# Designing an antibody Fv against a BolA protein

The target is a BolA protein from Rhodobacterales, possibly a single domain of it.

Target sequence: MRLDAQIRDRLQAAFRPQRLEVINESAQHAGHAGDDGSGESHWRVRISDESFEGQSRIARHRAIHAAIGRDLMDRIHALAIEIG

Starting Fv: VH: EVQLVESGPALVKPTQTLTLTCSFSGFSLSTSEVNISWIRQPPGKALEWLALILTGPTLDYITYSSSLKTRLTISKDTSKSQVVLTMTNMDPVDTATYYCARLYDFDKGDDDALDLWGRGTLVTVSS VL: QPVLTQPPSASGTPGQRVTISCSGSSSNIGAGSVSWYQQVPGTAPKLLIYGNNKRPSGVPDRFSGSKSATSASLAISGLQSEDEADYYCAADDPYIPGTVVFGGGTKLTVL

Structure prediction before any mutation:
Amino acid sequence: MRLDAQIRDRLQAAFRPQRLEVINESAQHAGHAGDDGSGESHWRVRISDESFEGQSRIARHRAIHAAIGRDLMDRIHALAIEIG
Amino acid sequence: EVQLVESGPALVKPTQTLTLTCSFSGFSLSTSEVNISWIRQPPGKALEWLALILTGPTLDYITYSSSLKTRLTISKDTSKSQVVLTMTNMDPVDTATYYCARLYDFDKGDDDALDLWGRGTLVTVSS
Amino acid sequence: QPVLTQPPSASGTPGQRVTISCSGSSSNIGAGSVSWYQQVPGTAPKLLIYGNNKRPSGVPDRFSGSKSATSASLAISGLQSEDEADYYCAADDPYIPGTVVFGGGTKLTVL
């Protein structure tokens, strides 16, 4: 199963977000540090959800990482998160 | 009073692996939300960020400096209230004072910073 | 090619106001949050400013911070001899918390 579909499914299940984009940025990092050649190493998530109101930046990041889960997070070199 | 203390070898030979420990003292031993960064400073030079661990009850989030990612591993030992950094293939250019520091979450907004630093430990890599 | 550029040195006399600049880009200083650290020689850094312009408890109000789209500034009013130290700006990544880039540092001498 493709990693983008798995990430999207887990975030959708955990948050029911108003906005959710899962973007593979791995091609932009091909041949650089952190590139493992999988084509699935560098990701960007754009997400908005009412549950993030009143949470700190660190708390929002913890919640998103918990929703994605250890198994998928272990396959990712870099994850950028845009809240809004 | 919360304190961080770095420990590890003062002298390392080129190619060896460095292991550093950041120990917590002066508070309850709950570790579910500890946020620790590692920073180094070569003698007379600038601070350089190395790695971060955001601990959680079920999952830790870890990120590394992109230039050093292949050489760094960070982990936690909850039972000892410790965070451990390893750095492989040490070279004389890695001679520096190594600090651990807490990333603190101010004001429940987007304001966080390194508010508590250990005293640092000097690691010399002989040529 | 430092990501954040600070003057290597600055100086002032007791009672003066001194500013220390930190030049970067819209992608780091503009988009992220700036903090400042004071390092007295032989000691660990100490947090001075967080969130661009906020002081943690115990930091005197004669220290202040500001930023623009591409630069940040630390101001020290009523300069004192104990302010002689190295000062580092830092910008965090707006999308990856705790991932910081430090400036090269500024050595402040109090004459």

Numbering is sequential along each chain. The site spans the target helix from Arg57 to Ala66, the strand from Leu79 to Glu82, and nearby loops. All structures and all verdicts on binding are computed, not measured. Each trial is compared with the template, the best design so far, which changes only when predicted affinity increases.

## Trial 1: heavy-chain Asp105→Glu, light-chain Asp92→Glu + Tyr95→Ile

Problem: What follows from lengthening two acids and removing a ring in the CDR3 loops?

Solution: Predicted affinity decreases, and no reliable complex emerges. In the template, Asp105 hydrogen-bonds to target Ser56, Asp92 forms a salt bridge with target Arg57, and Tyr95 lies along the target strand. No single replacement can be blamed.

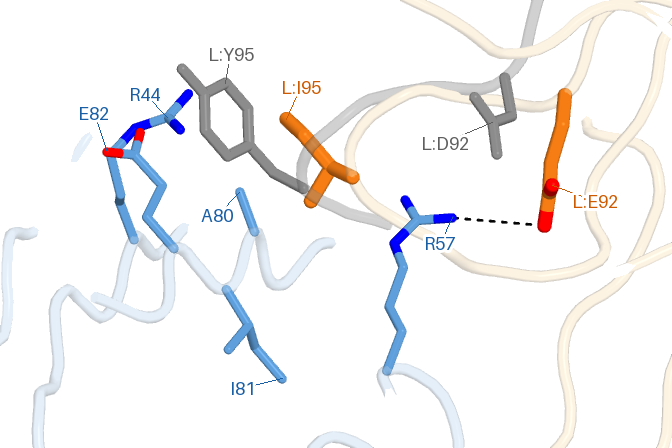
Light-chain Tyr95→Ile + Asp92→Glu near target Arg57 and Ala80 to Glu82, with old side chains gray, new ones orange and target residues blue. Only one of the repeated predictions is pictured each time, with dashes for its possible hydrogen bonds; a bond that most other predictions lack is treated as absent in the text.

## Trial 2: heavy-chain Asp105→Tyr

Problem: How does an aromatic ring fare at this CDR-H3 position?

Solution: Predicted affinity decreases, leaving the binding mode uncertain. Tyrosine may be too bulky for the space aspartate occupies against target Ser56 and Ile58.

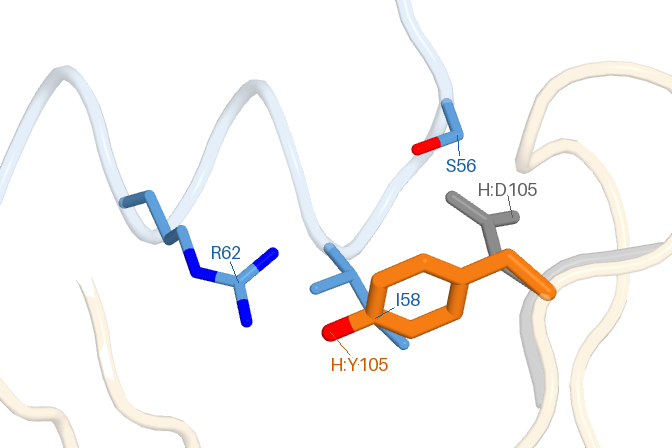
Heavy-chain Asp105→Tyr, overlaid on the earlier pose, near target Ser56, Ile58 and Arg62.

## Trial 3: heavy-chain Leu54→Trp + Leu59→Trp + Asp105→Ala

Problem: What happens when CDR-H2 gains bulk and CDR-H3 loses an acid?

Solution: Predicted affinity holds about steady. Trp54 extends leucine's contact with target Ile58 to Ala59 and Arg62, while Trp59 adds target Ala66 and a backbone hydrogen bond to Arg62. Ala105 loses its hold on the target, so gains and losses may cancel.

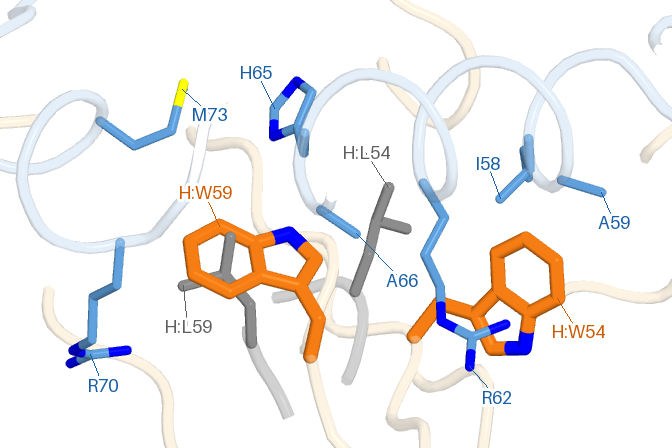
Heavy-chain Leu59→Trp + Leu54→Trp near target Ile58, Arg62, His65 and Ala66.

## Trial 4: heavy-chain Asp105→Glu

Problem: What does the longer acid do alone?

Solution: Predicted affinity is essentially unchanged. Glutamate keeps the hydrogen bond to target Ser56 and the packing on Ile58, although heavy-chain Lys69 leaves target His77. This suggests that trial 1's decrease involved its light-chain replacements.

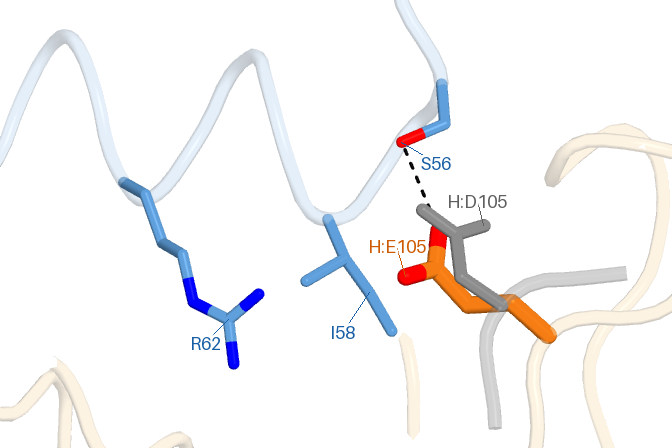
Heavy-chain Asp105→Glu near target Ser56, Ile58 and Arg62.

## Trial 5: heavy-chain Tyr61→Lys + Asp105→Asn, light-chain Asp93→Tyr

Problem: What comes of adding a lysine to CDR-H2 and removing an acid from each CDR3?

Solution: Predicted affinity decreases, with no dependable pose. In the template, Tyr61 rests on target His65, Asp105 bonds to target Ser56, and Asp93's backbone bonds to target Arg57. Losing negative charge near an arginine-rich helix could hurt, but the replacements cannot be separated.

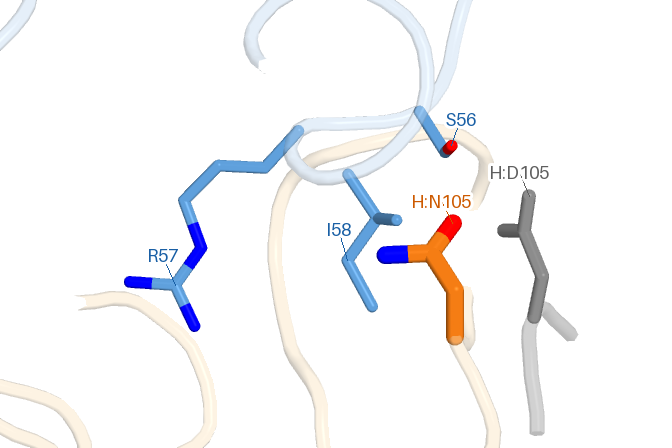
Heavy-chain Asp105→Asn near target Ser56, Arg57 and Ile58.

## Trial 6: heavy-chain Asp60→Thr + Leu103→Phe, light-chain Tyr95→His

Problem: How do these replacements in CDR-H2, CDR-H3 and CDR-L3 combine?

Solution: Predicted affinity decreases, and the Fv's placement becomes unclear. Asp60 has no lasting target contact in the template. Phenylalanine might crowd target Ile58, where Leu103 packs, or the smaller, polar histidine might cover the target strand poorly.

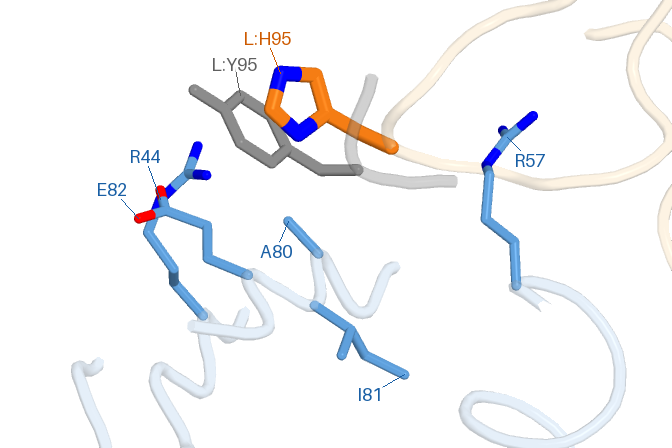
Light-chain Tyr95→His near target Arg44 and Ala80 to Glu82.

## Trial 7: heavy-chain Leu59→Gly + Asp112→Glu, light-chain Tyr95→Phe

Problem: What results from dropping a CDR-H2 side chain while making conservative replacements in both CDR3 loops?

Solution: Predicted affinity stays about level. Gly59 gives up packing on target His65, Gly69 and Arg70, while Glu112 keeps target Ile58 and adds a salt bridge to Arg57, possibly compensating. Phe95 still covers the target strand.

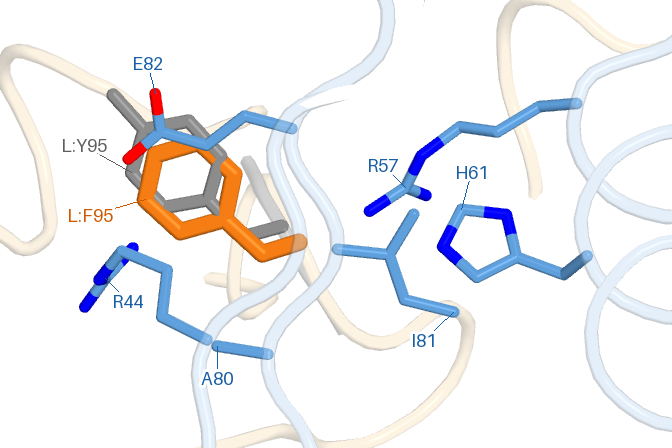
Light-chain Tyr95→Phe near target His61 and Ala80 to Glu82.

## Trial 8: light-chain Tyr95→Phe

Problem: Does this CDR-L3 hydroxyl matter?

Solution: Predicted affinity remains much the same. Phenylalanine retains the packing on target Ala80, Ile81 and Glu82, though the backbone hydrogen bond with Ile81 drops out. The hydroxyl appears dispensable.

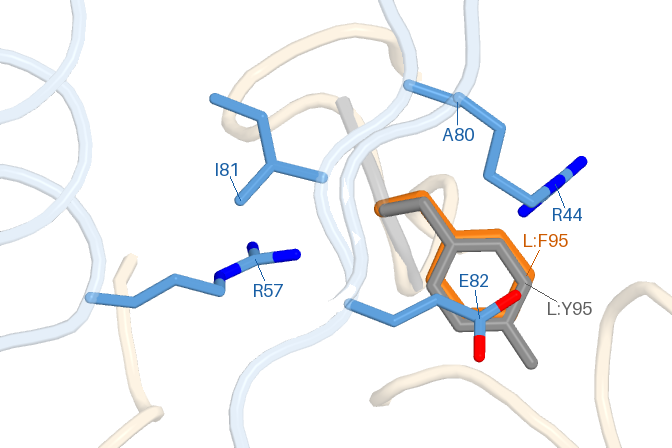
Light-chain Tyr95→Phe near target Arg44 and Ala80 to Glu82.

## Trial 9: heavy-chain Val34→Tyr

Problem: What does a larger side chain do in CDR-H1?

Solution: Predicted affinity decreases, and no trustworthy pose remains. Val34 only grazes target Arg62, so contacts do not explain this. Tyrosine may disturb the loop's own packing.

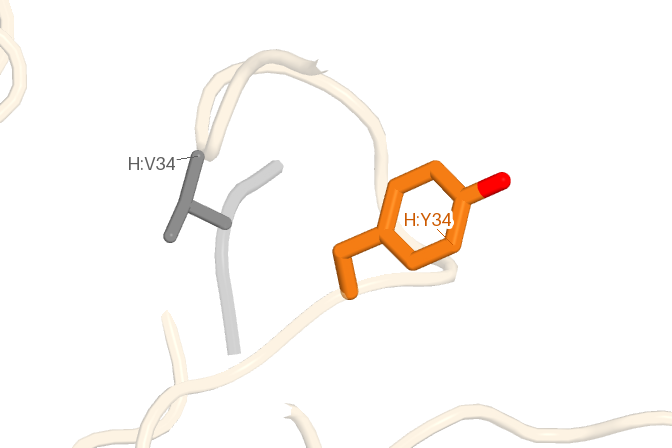
Heavy-chain Val34→Tyr, overlaid on the earlier pose, with no target residue close enough to draw.

## Trial 10: light-chain Pro97→Leu

Problem: What is the effect of exchanging this CDR-L3 proline for leucine?

Solution: Predicted affinity increases, and this design becomes the template. Leucine keeps proline's contacts with target Arg57 and His61 and also reaches Ile58, while light-chain Ile96 gains target Ala80. Fuller hydrophobic packing probably outweighs a lost hydrogen bond between heavy-chain Lys69 and target His77.

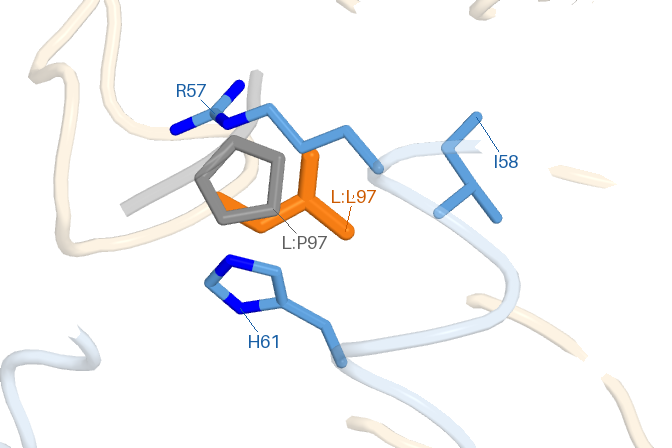
Light-chain Pro97→Leu near target Arg57, Ile58 and His61.

## Trial 11: heavy-chain Tyr61→Lys

Problem: How does lysine alone compare with this CDR-H2 ring?

Solution: Predicted affinity shows no clear change. Lysine still packs on target His65 and adds Met73, while heavy-chain Glu33 loses a salt bridge to target Arg62. A long aliphatic stem seems able to stand in for the ring.

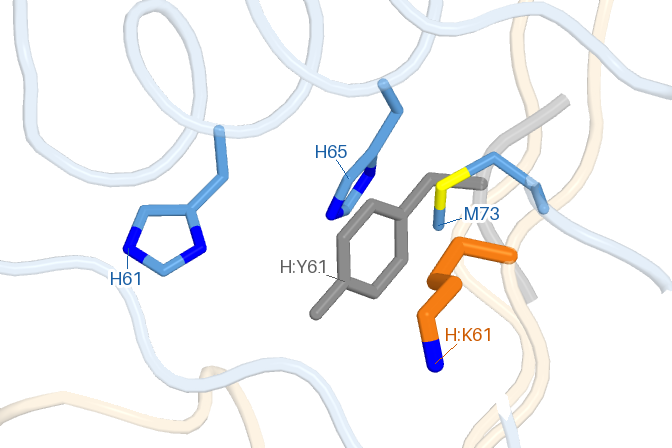
Heavy-chain Tyr61→Lys near target His61, His65 and Met73.

## Trial 12: heavy-chain Tyr61→Met + Asp105→Glu + Ala113→Asp

Problem: What happens with methionine in CDR-H2 and two acidic replacements in CDR-H3?

Solution: Predicted affinity increases, and all three enter the template. Met61 packs on target His61 as well as His65, Glu105 preserves aspartate's contacts, and Asp113, like alanine, makes no steady contact. Heavy-chain Ser66 gains a backbone hydrogen bond to target His77, while heavy-chain Leu59 leaves target Gly69 and Arg70. Methionine's reach or the added negative charge could contribute, but neither is isolated.

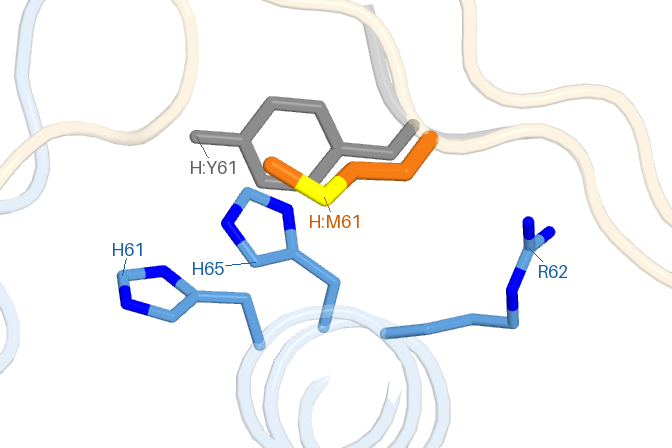
Heavy-chain Tyr61→Met near target His61, Arg62 and His65.

## Trial 13: heavy-chain Met61→Phe + Leu103→Pro, light-chain Leu97→Ile

Problem: How do three nonpolar exchanges in CDR-H2, CDR-H3 and CDR-L3 fare?

Solution: Predicted affinity decreases sharply, with no credible complex. In the template, all three positions pack on the target helix, around Ile58, His61 and His65. Proline could distort CDR-H3, and isoleucine branches differently from leucine, but the cause is unresolved.

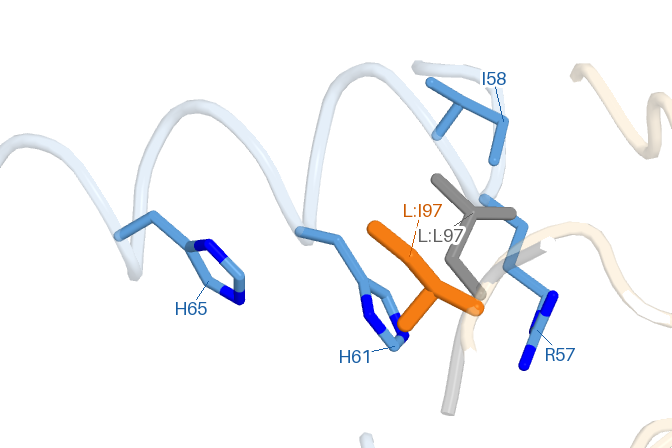
Light-chain Leu97→Ile near target Arg57, Ile58, His61 and His65.

## Trial 14: heavy-chain Leu59→Asn + Asp112→Glu, light-chain Tyr95→Trp

Problem: What do an amide in CDR-H2, a longer acid in CDR-H3 and a larger ring in CDR-L3 bring?

Solution: Predicted affinity is roughly preserved. Asn59 trades packing on target Ala66 for a backbone hydrogen bond to Arg62. Glu112 keeps the salt bridge that Asp112 now makes with target Arg57, and Trp95 reproduces tyrosine's contacts with the target strand.

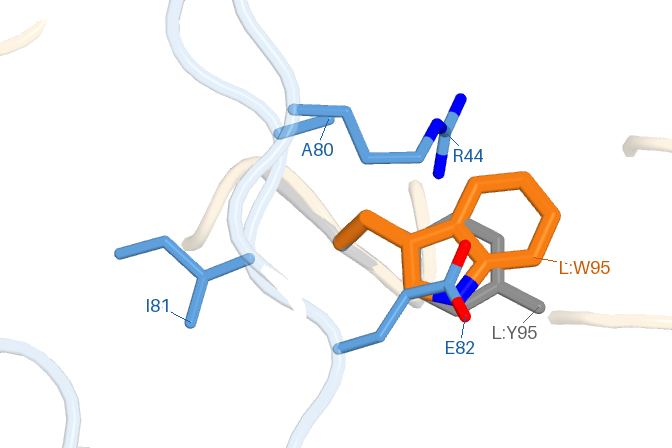
Light-chain Tyr95→Trp near target Arg44 and Ala80 to Glu82.

## Trial 15: light-chain Asp92→Gln

Problem: What follows when this CDR-L3 acid becomes a neutral amide?

Solution: Predicted affinity increases, so Gln92 joins the template. The contacts do not explain why: the salt bridge to target Arg57 fades to a faint touch, and light-chain Pro94 loses its backbone hydrogen bond to that arginine. With heavy-chain Asp112 already pairing with it, a second acid may not repay the cost of shedding water.

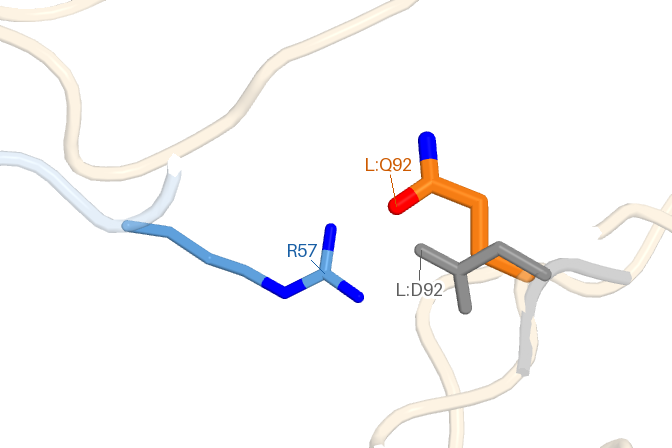
Light-chain Asp92→Gln near target Arg57.

## Trial 16: heavy-chain Leu54→Gly + Leu59→Met + Asp112→Ser

Problem: What results from methionine in CDR-H2 alongside smaller residues in CDR-H2 and CDR-H3?

Solution: Predicted affinity stays about the same. Gly54 and Ser112 largely release target Ile58, and the salt bridge to target Arg57 disappears. Possibly in compensation, Met59 spreads from target Ala66 to His65, Gly69 and Arg70, while heavy-chain Glu33 and Asn35 bond to target Arg62.

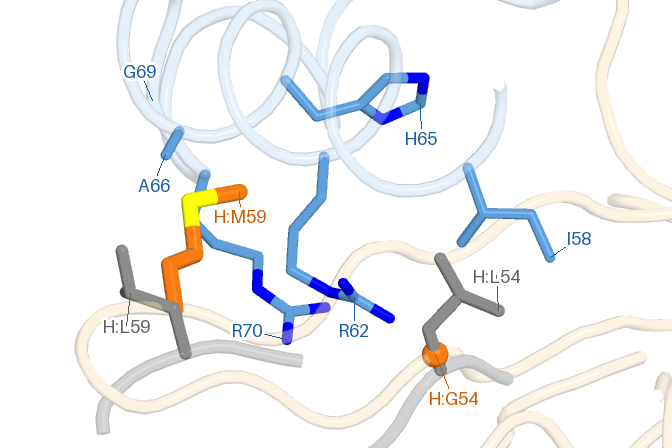
Heavy-chain Leu59→Met + Leu54→Gly near target Ile58, Arg62, His65 and Arg70.

## Trial 17: heavy-chain Asp112→Thr

Problem: How does threonine compare with aspartate at this CDR-H3 position?

Solution: Predicted affinity decreases. Threonine still packs on target Ile58 but loses the salt bridge to Arg57, and heavy-chain Leu103 slips off target Ile58. The acid probably helps, although serine was tolerated in trial 16, where other contacts formed.

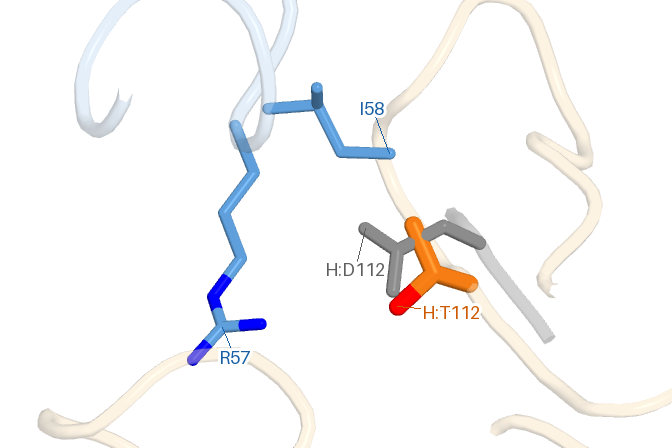
Heavy-chain Asp112→Thr near target Arg57 and Ile58.

## Trial 18: heavy-chain Met61→Ser

Problem: What does a short, polar side chain do at this CDR-H2 position?

Solution: Predicted affinity decreases. Serine keeps target His65 but loses His61, and heavy-chain Ser66 and Lys69 lose hydrogen bonds to target His77. It probably covers less of the helix than methionine, tyrosine or lysine.

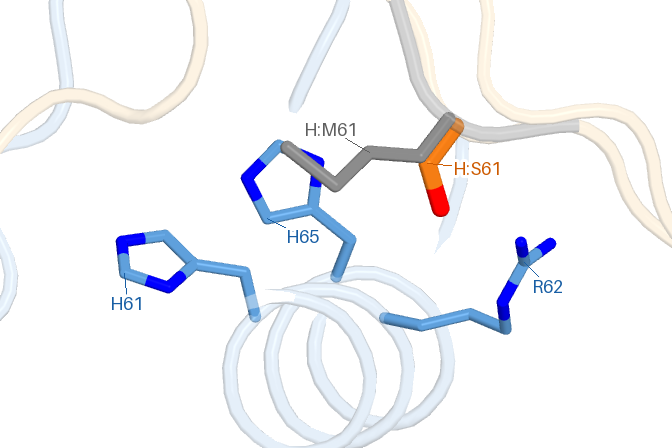
Heavy-chain Met61→Ser near target His61, Arg62 and His65.

## The resulting design

The best design, from trial 15, carries heavy-chain Tyr61→Met + Asp105→Glu + Ala113→Asp and light-chain Asp92→Gln + Pro97→Leu. Its predicted affinity is far above that of the starting Fv, and its interface is modelled with confidence.

Final Fv: VH: EVQLVESGPALVKPTQTLTLTCSFSGFSLSTSEVNISWIRQPPGKALEWLALILTGPTLDMITYSSSLKTRLTISKDTSKSQVVLTMTNMDPVDTATYYCARLYEFDKGDDDDLDLWGRGTLVTVSS VL: QPVLTQPPSASGTPGQRVTISCSGSSSNIGAGSVSWYQQVPGTAPKLLIYGNNKRPSGVPDRFSGSKSATSASLAISGLQSEDEADYYCAAQDPYILGTVVFGGGTKLTVL

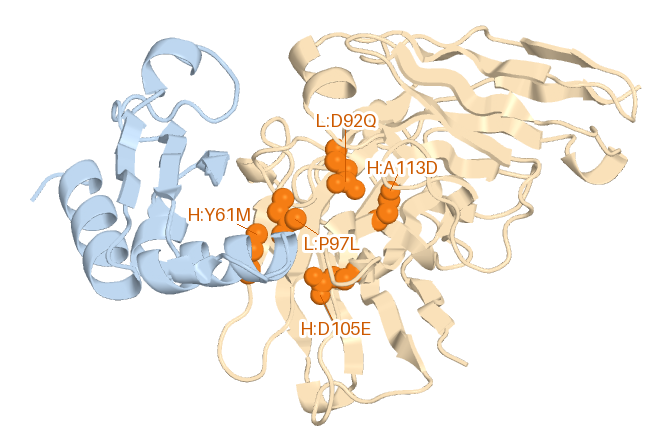
The whole final complex, with the target pale blue, the binder pale orange and side chains that differ from the start as orange spheres.

## What this target wants from a binder

The predictions favor hydrophobic cover on the target helix. Light-chain Leu97 packs on target Arg57, Ile58 and His61, and heavy-chain Leu54 and Leu103 also meet target Ile58. Heavy-chain position 61 suits a long side chain, such as methionine, against the target's His61 and His65. Along the target strand, light-chain position 95 accepts tyrosine, phenylalanine or tryptophan.

Acids are favored selectively. Aspartate or glutamate suits heavy-chain 112, opposite target Arg57, and heavy-chain 105, beside target Ser56, whereas light-chain 92 does better as glutamine in the setting tested. Heavy-chain 59 appears permissive, though it was varied only in combinations.

The predictions disfavor tyrosine at heavy-chain 34 or 105, serine at heavy-chain 61 and threonine at heavy-chain 112. Replacing heavy-chain Leu103, or putting isoleucine or histidine at light-chain 95, also calls for caution, although that evidence comes only from combined replacements.